Mutations in a minibinder against a Micrococcales antitoxin domain protein

The target was an antitoxin Xre/MbcA/ParS-like toxin-binding domain-containing protein from Micrococcales.

Target sequence: MTDSATRVSGPRVQINAHARSVELSVTDVAAALQEQLGQALLSVIVGRDTRTVARWVSGDVQPPQASEQRLRDTLQIMTLLTTTDAAPVARAWFMGMNPRLNDETPAEVLAEGRAREVLAAARAFINAA

Starting binder sequence: EEEEEESEEEREKKMERRAERYGKILEELDDEKIKILLAPIAAQDNKENLKLLKKLIDYSSKQSPDRFEPIAKTFSKFFSKSKLIEKEEEKKE

A model of the two together, with the target as the first chain:
Amino acid sequence: MTDSATRVSGPRVQINAHARSVELSVTDVAAALQEQLGQALLSVIVGRDTRTVARWVSGDVQPPQASEQRLRDTLQIMTLLTTTDAAPVARAWFMGMNPRLNDETPAEVLAEGRAREVLAAARAFINAA
Amino acid sequence: EEEEEESEEEREKKMERRAERYGKILEELDDEKIKILLAPIAAQDNKENLKLLKKLIDYSSKQSPDRFEPIAKTFSKFFSKSKLIEKEEEKKE
Repeated sequence: MTDSATRVSGPRVQINAHARSVELSVTDVAAALQEQLGQALLSVIVGRDTRTVARWVSGDVQPPQASEQRLRDTLQIMTLLTTTDAAPVARAWFMGMNPRLNDETPAEVLAEGRAREVLAAARAFINAA
Repeated sequence: EEEEEESEEEREKKMERRAERYGKILEELDDEKIKILLAPIAAQDNKENLKLLKKLIDYSSKQSPDRFEPIAKTFSKFFSKSKLIEKEEEKKE
């Protein structure tokens, strides 16, 4: 029985986004990441210019599957980091040289498609806190 | 195969490109967010992060000297261990 608790479908997706980021549209994933990381850093992570990223966020263009996967991986990592830190701190983490990533930055490693390594580094980061 | 052994020159070129890409990110942030972003990098006192910080501030200062001069001074204490930033400021006459 649907009540006023379901006024807008958006909260259900946000509440259960942890069950799977795969339930969010890629447009919503891109929009959330742009809000949290900013357009320029997101462009570095996905390896596309800011104009392309803006079109993904607006829904004018659908990202290719490889880009979609990177967006979803980035959201998973960002969600993990923001359980312990505010978004600006998580953003800084993506840009700092990381010893667990052979002194590369997480943004660059993610841009190379190595999301599993970045996720492992993110888990290590939050566990050390 | 030589693909894994980066020369020091290749590492330096990577660092220059990194500083350029990330410097453009700093230009989009206000000064408070820039300090929040740079402070964790500076605080680690890790040679690679201090090198990144120096290159990043150097790049950004060329793009926006008035804005980044105070920021560079805020972080120059972290460069005292390397001494390069202090000498560069004295050479600017």

All structures and binding changes described here were predicted by computation, not observed in experiments.

The first candidate carried L29Q in a binder loop. Leu29 had no assignable contacts, because the starting design could not be placed reliably on the target. The mutation was predicted to be neutral for binding. The placement stayed uncertain with the polar glutamine, and the starting design remained the running best.

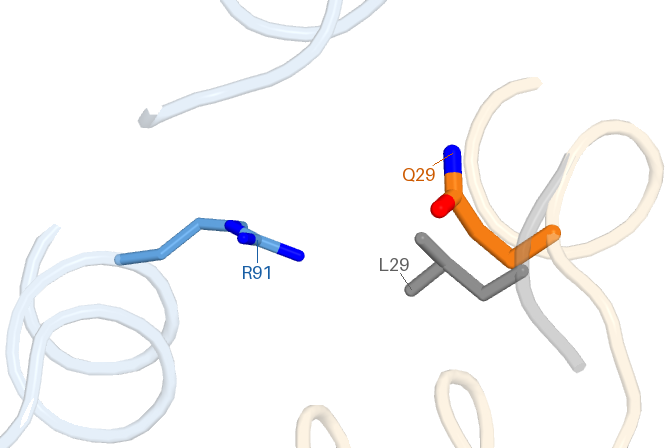
L29Q is shown near target Arg91, with the old side chain in gray, the new one in orange and target residues in blue. Only one of the repeated predictions is pictured each time, with dashes for its possible hydrogen bonds; the discussion ignores those that don't recur across predictions.

R21F replaced a positively charged residue in the binder's first helix with an aromatic one. The partners of Arg21 were likewise unknown. In the prediction, this candidate bound less strongly than the running best. It also lacked a settled position, so no contact could explain the loss.

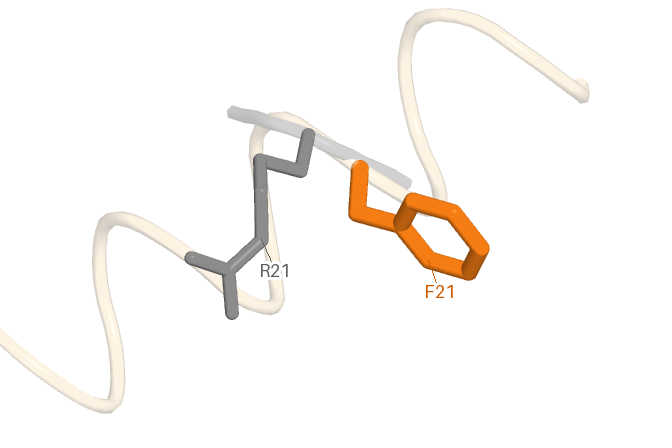
R21F is shown with the old binder laid onto the new pose and no target residue close enough to draw.

Q44F removed the amide of Gln44, a residue in the binder's second helix with no established partner. The candidate was expected to fall short of the running best. Phenylalanine cannot form side-chain hydrogen bonds, which may have mattered, but the complex was too uncertain to tell.

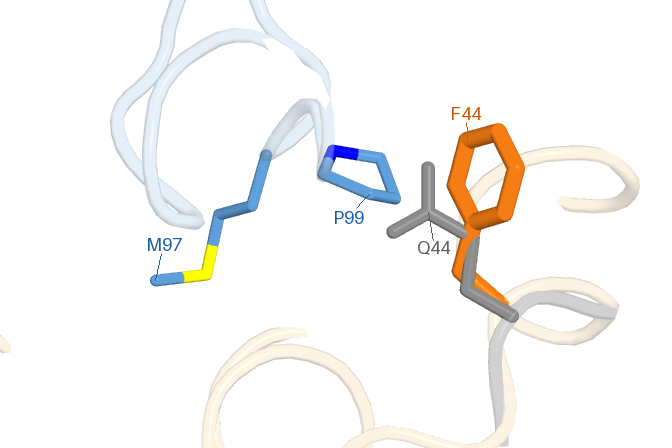
Q44F is shown near target Met97 and Pro99, with the old binder laid onto the new pose.

E28K reversed the charge of Glu28, whose contacts from the first helix were undefined. Its computed effect on binding was unfavorable. Lys28 had no dependable contacts either, so the loss could not be traced to a particular charge pair.

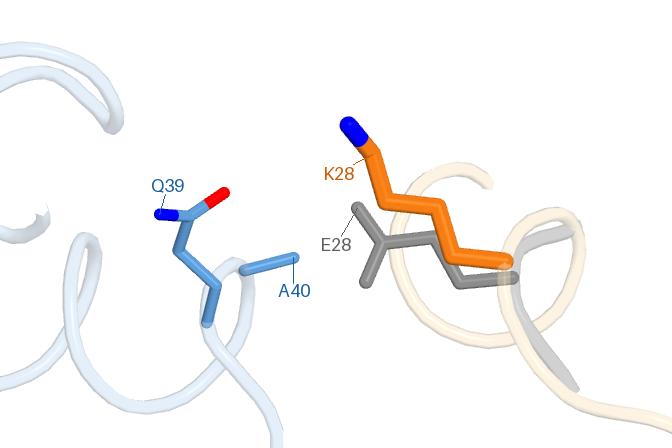
E28K is shown near target Gln39 and Ala40.

I25F exchanged Ile25, also in the first helix and without known partners, for a larger hydrophobic residue. The mutation was predicted to be detrimental. The binder still had no defined site, and a poor fit of the rigid ring was only a possible explanation.

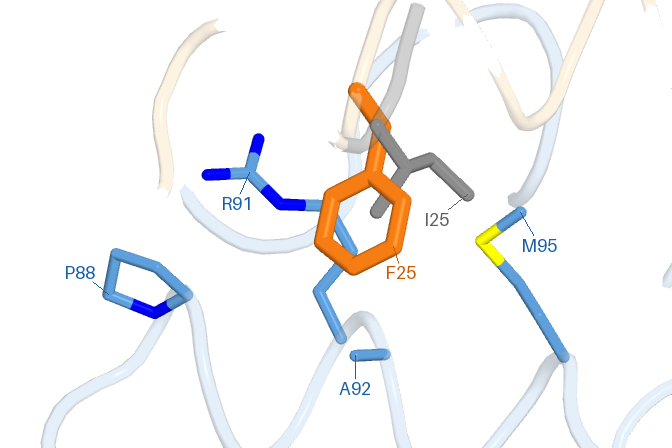
I25F is shown near target Pro88, Arg91, Ala92 and Met95, with the old binder laid onto the new pose.

R18H shortened Arg18 in the same helix and largely removed its charge. No target residue could be assigned to the arginine. The modelled candidate bound more weakly than the running best. Lost reach or charge may have contributed, although the position of His18 on the target was unresolved.

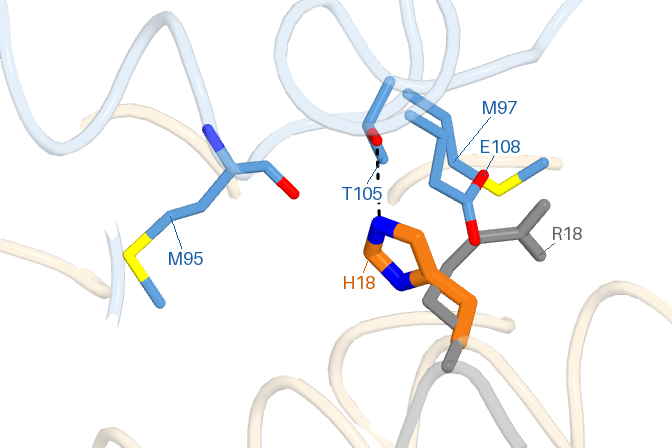
R18H is shown near target Met95, Met97, Thr105 and Glu108.

N49W introduced a bulky indole into the binder's third helix in place of Asn49, whose contacts were undetermined. This candidate was expected to trail the running best. The added hydrophobic surface produced no reliable complex, leaving the cause open.

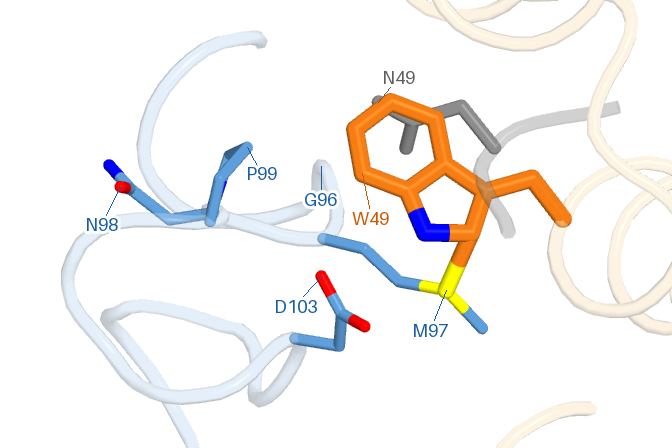
N49W is shown near target Gly96, Met97, Asn98, Pro99 and Asp103.

Q44Y returned to Gln44, still without a defined partner, and supplied a ring bearing a hydroxyl group. The predicted effect was unfavorable, and the placement remained doubtful. Both aromatic replacements had now lost ground, suggesting that the slimmer, flexible glutamine suited this position better.

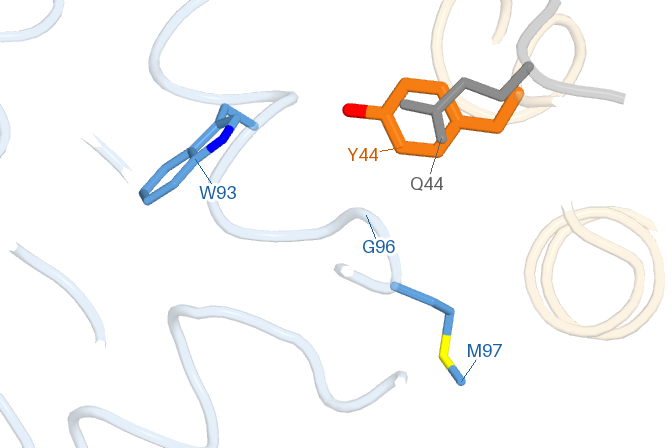
Q44Y is shown near target Trp93, Gly96 and Met97.

L37N put a small polar residue in the second helix, where Leu37 had no established contacts. The mutation was predicted to impair binding, and no trustworthy interface emerged. Asparagine is less hydrophobic than leucine and less suited to helices, and either property could have contributed.

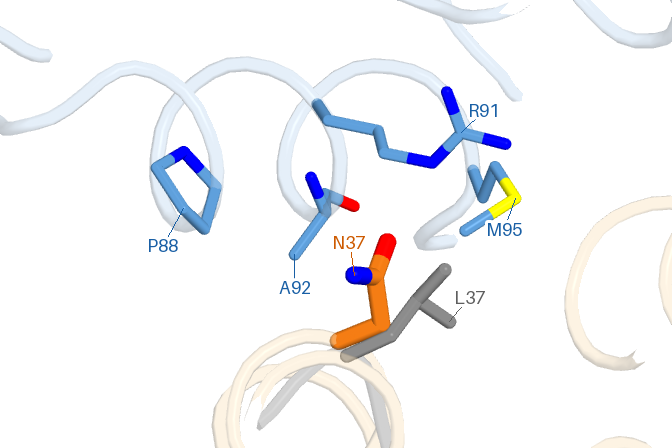
L37N is shown near target Pro88, Arg91, Ala92 and Met95.

Y22F removed the hydroxyl group from Tyr22 in the first helix, another residue without assignable partners. The candidate was predicted to bind more strongly and became the running best. The binder now took up a defined position, with Phe22 against target Met95 and Thr105. A purely nonpolar ring probably suited these neighbors because it could be buried without a hydroxyl needing a hydrogen-bond partner.

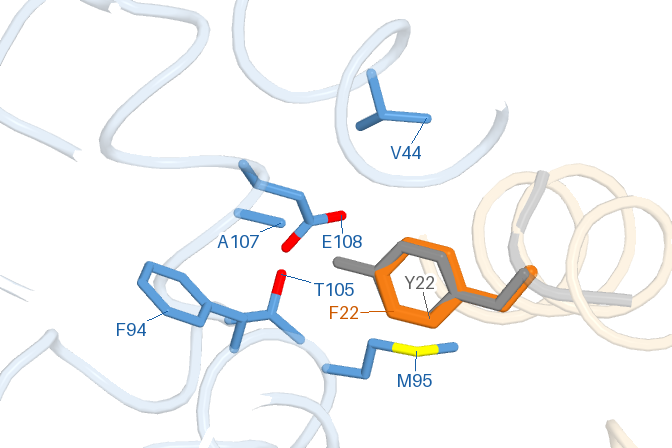
Y22F is shown near target Val44, Phe94, Met95, Thr105, Ala107 and Glu108.

E3D, made on the Y22F design, shortened Glu3, a loop residue near the binder's amino terminus that made no persistent contact with the target. The candidate was expected to roughly equal the running best and was not kept. Asp3 preserved the charge and also had no lasting partner, consistent with the lack of change.

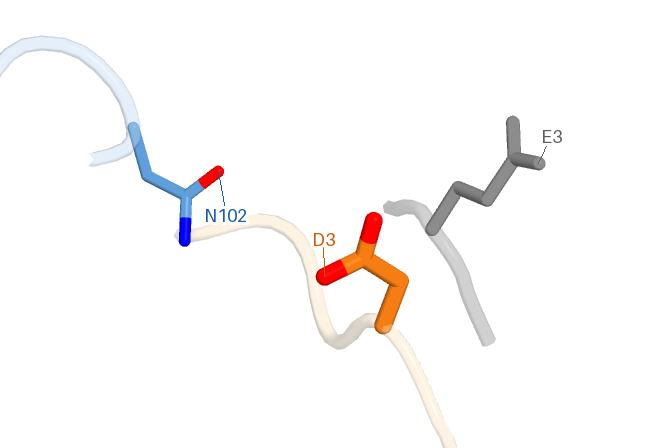
E3D is shown near target Asn102, with the old binder laid onto the new pose.

D45N neutralized Asp45, which lay in the loop between the binder's second and third helices and did not consistently touch the target. The computed effect was favorable, and Y22F/D45N became the running best. Asn45 formed no stable contact either, so direct interactions did not explain the gain. An effect on loop shape or on longer-range electrostatics was possible.

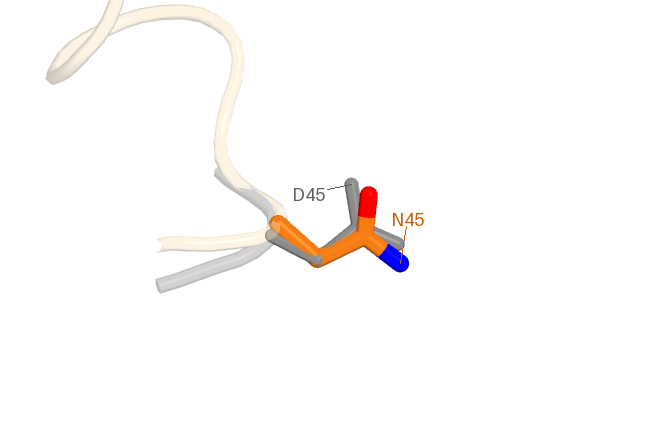
D45N is shown with no target residue close enough to draw.

L37Q placed a polar amide at binder position 37, where the leucine now rested against target Arg91, Ala92 and Met95. The mutation was predicted to be strongly detrimental, and the binder lost its defined position. Leucine had probably covered a nonpolar patch formed by the alanine, the methionine and the aliphatic part of the arginine, a surface poorly matched by glutamine.

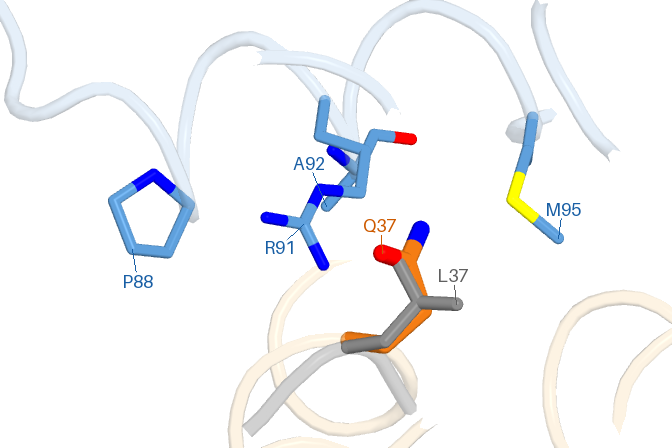
L37Q is shown near target Pro88, Arg91, Ala92 and Met95.

L84I changed the branching of Leu84 in the binder's fifth helix, which had no regular contact with the target. The modelled candidate bound about as strongly as the running best and was set aside. Ile84 also stayed out of the interface, which probably explained why the exchange was tolerated.

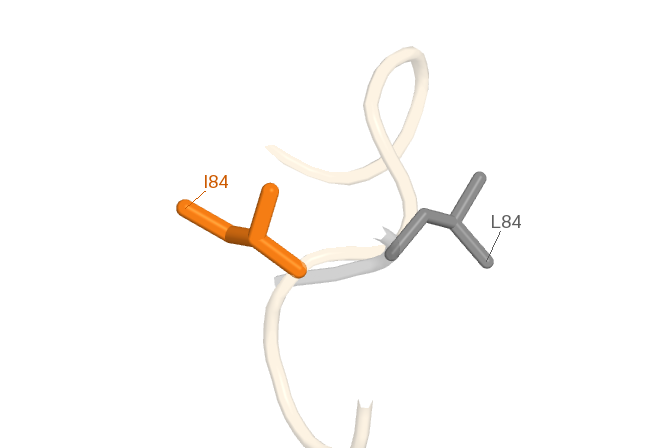
L84I is shown with no target residue close enough to draw.

E48D shortened Glu48 in the third helix, where it lay against target Met97 and Asp103. The candidate was expected to fall far short of the running best. Asp48 kept both neighbors, but its negative charge now sat close to that of Asp103. The shorter side chain may have had less freedom to relieve this repulsion, as well as less nonpolar surface to offer Met97.

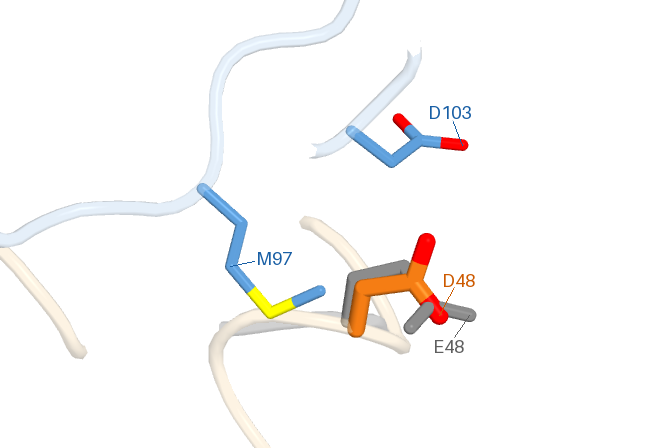
E48D is shown near target Met97 and Asp103.

L37R introduced a long, positively charged side chain where Leu37 met target Arg91, Ala92 and Met95. The predicted effect was highly unfavorable, and the complex again became uncertain. As with asparagine and glutamine, the loss of hydrophobic character was a likely cause, here perhaps compounded by repulsion from Arg91.

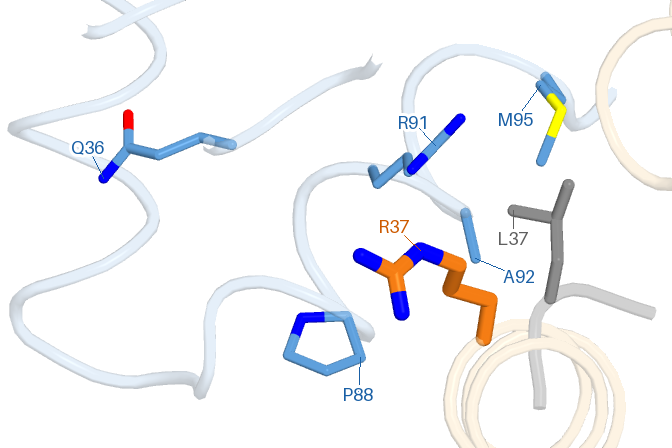
L37R is shown near target Gln36, Pro88, Arg91, Ala92 and Met95.

P40N replaced Pro40, which touched target Ala92 from within the binder's second helix. The mutation was predicted to be highly beneficial, and Y22F/P40N/D45N became the running best. Asn40 lay against target Val89, while binder Ile41 took up contact with Ala92 and binder Gln44 formed a hydrogen bond to the Ala92 backbone.

Proline lacks the backbone amide hydrogen used in helical hydrogen bonding, so its removal may have let this helix seat more closely. With only one replacement tested, that effect could not be separated from any contribution of asparagine itself. Binder Glu48 also brought its charge close to target Asp103, a repulsion that the gains apparently outweighed.

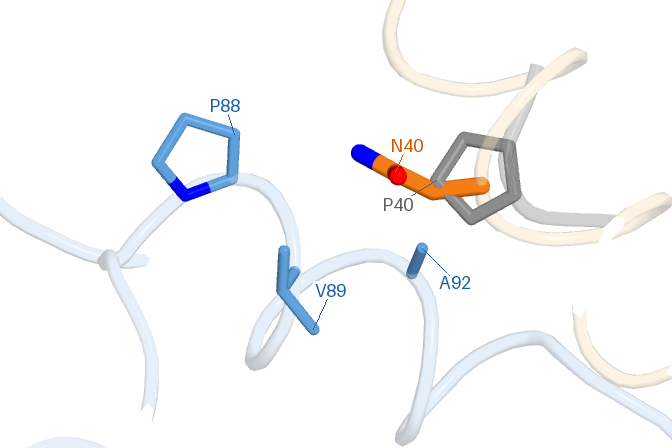
P40N is shown near target Pro88, Val89 and Ala92.

L37M substituted an unbranched hydrophobic side chain for Leu37, still in contact with target Arg91, Ala92 and Met95. The candidate was predicted to bind less strongly than the running best and was not kept. Met37 retained these partners, but binder Ile41 lost its contact with Ala92, and the hydrogen bond from Gln44 to that residue's backbone disappeared. Hydrophobicity appeared sufficient to hold the site, whereas leucine's shape probably helped to position the rest of the helix.

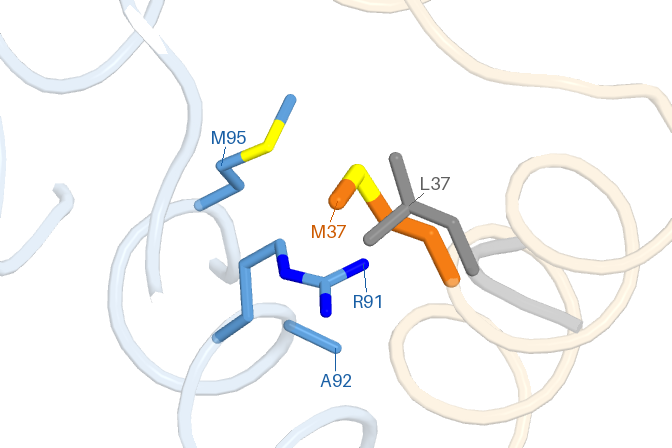
L37M is shown near target Arg91, Ala92 and Met95.

The best design overall was Y22F/P40N/D45N. It had a confidently modelled interface and was predicted to bind far better than the starting design.

Final binder sequence: EEEEEESEEEREKKMERRAERFGKILEELDDEKIKILLANIAAQNNKENLKLLKKLIDYSSKQSPDRFEPIAKTFSKFFSKSKLIEKEEEKKE

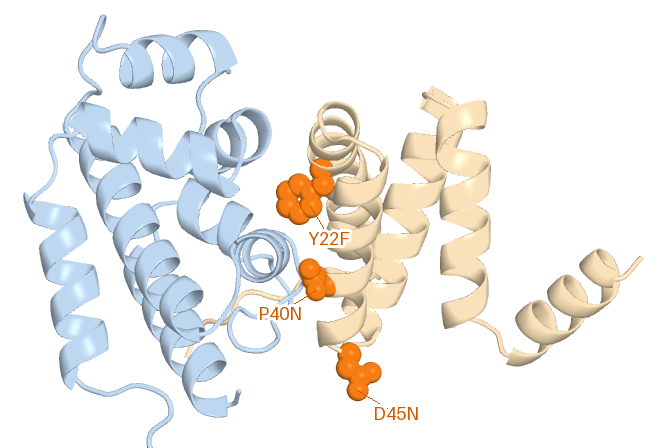
The whole final complex is shown with the target in pale blue, the binder in pale orange and the side chains changed by Y22F/P40N/D45N as orange spheres.

Taken together, the predictions favored nonpolar coverage of target Ala92 and Met95. Binder Phe22, Ile25 and Leu37 all met Met95, with Ile25 also reaching target Ala40 and Leu41. Phenylalanine was preferred to tyrosine at position 22, and leucine to every alternative tried at position 37. Along the second helix, the predictions favored asparagine over proline at position 40, which allowed Ile41 to touch Ala92 and Gln44 to hydrogen-bond to its backbone. Neutral asparagine was preferred at position 45 for reasons that the contacts did not reveal.

Target Met97 formed another center of the modelled interface, surrounded by binder Met15, Arg18, Glu48, Asn49 and Leu52, with Asn49 hydrogen-bonded to its backbone. Nearby, positive binder side chains matched the target's acidic residues, Lys14 forming a salt bridge with Glu104 and Arg18 with Glu108. At the opposite edge, binder Arg21 touched target Val44 and binder Glu28 touched target Ala40.

The predictions argued most strongly against glutamine or arginine at binder position 37 and against aspartate at position 48, beside target Asp103. They also disfavored the aromatic replacements tried at positions 21, 25, 44 and 49, histidine at 18 and lysine at 28, although these were tested only before the binder had a defined position on the target.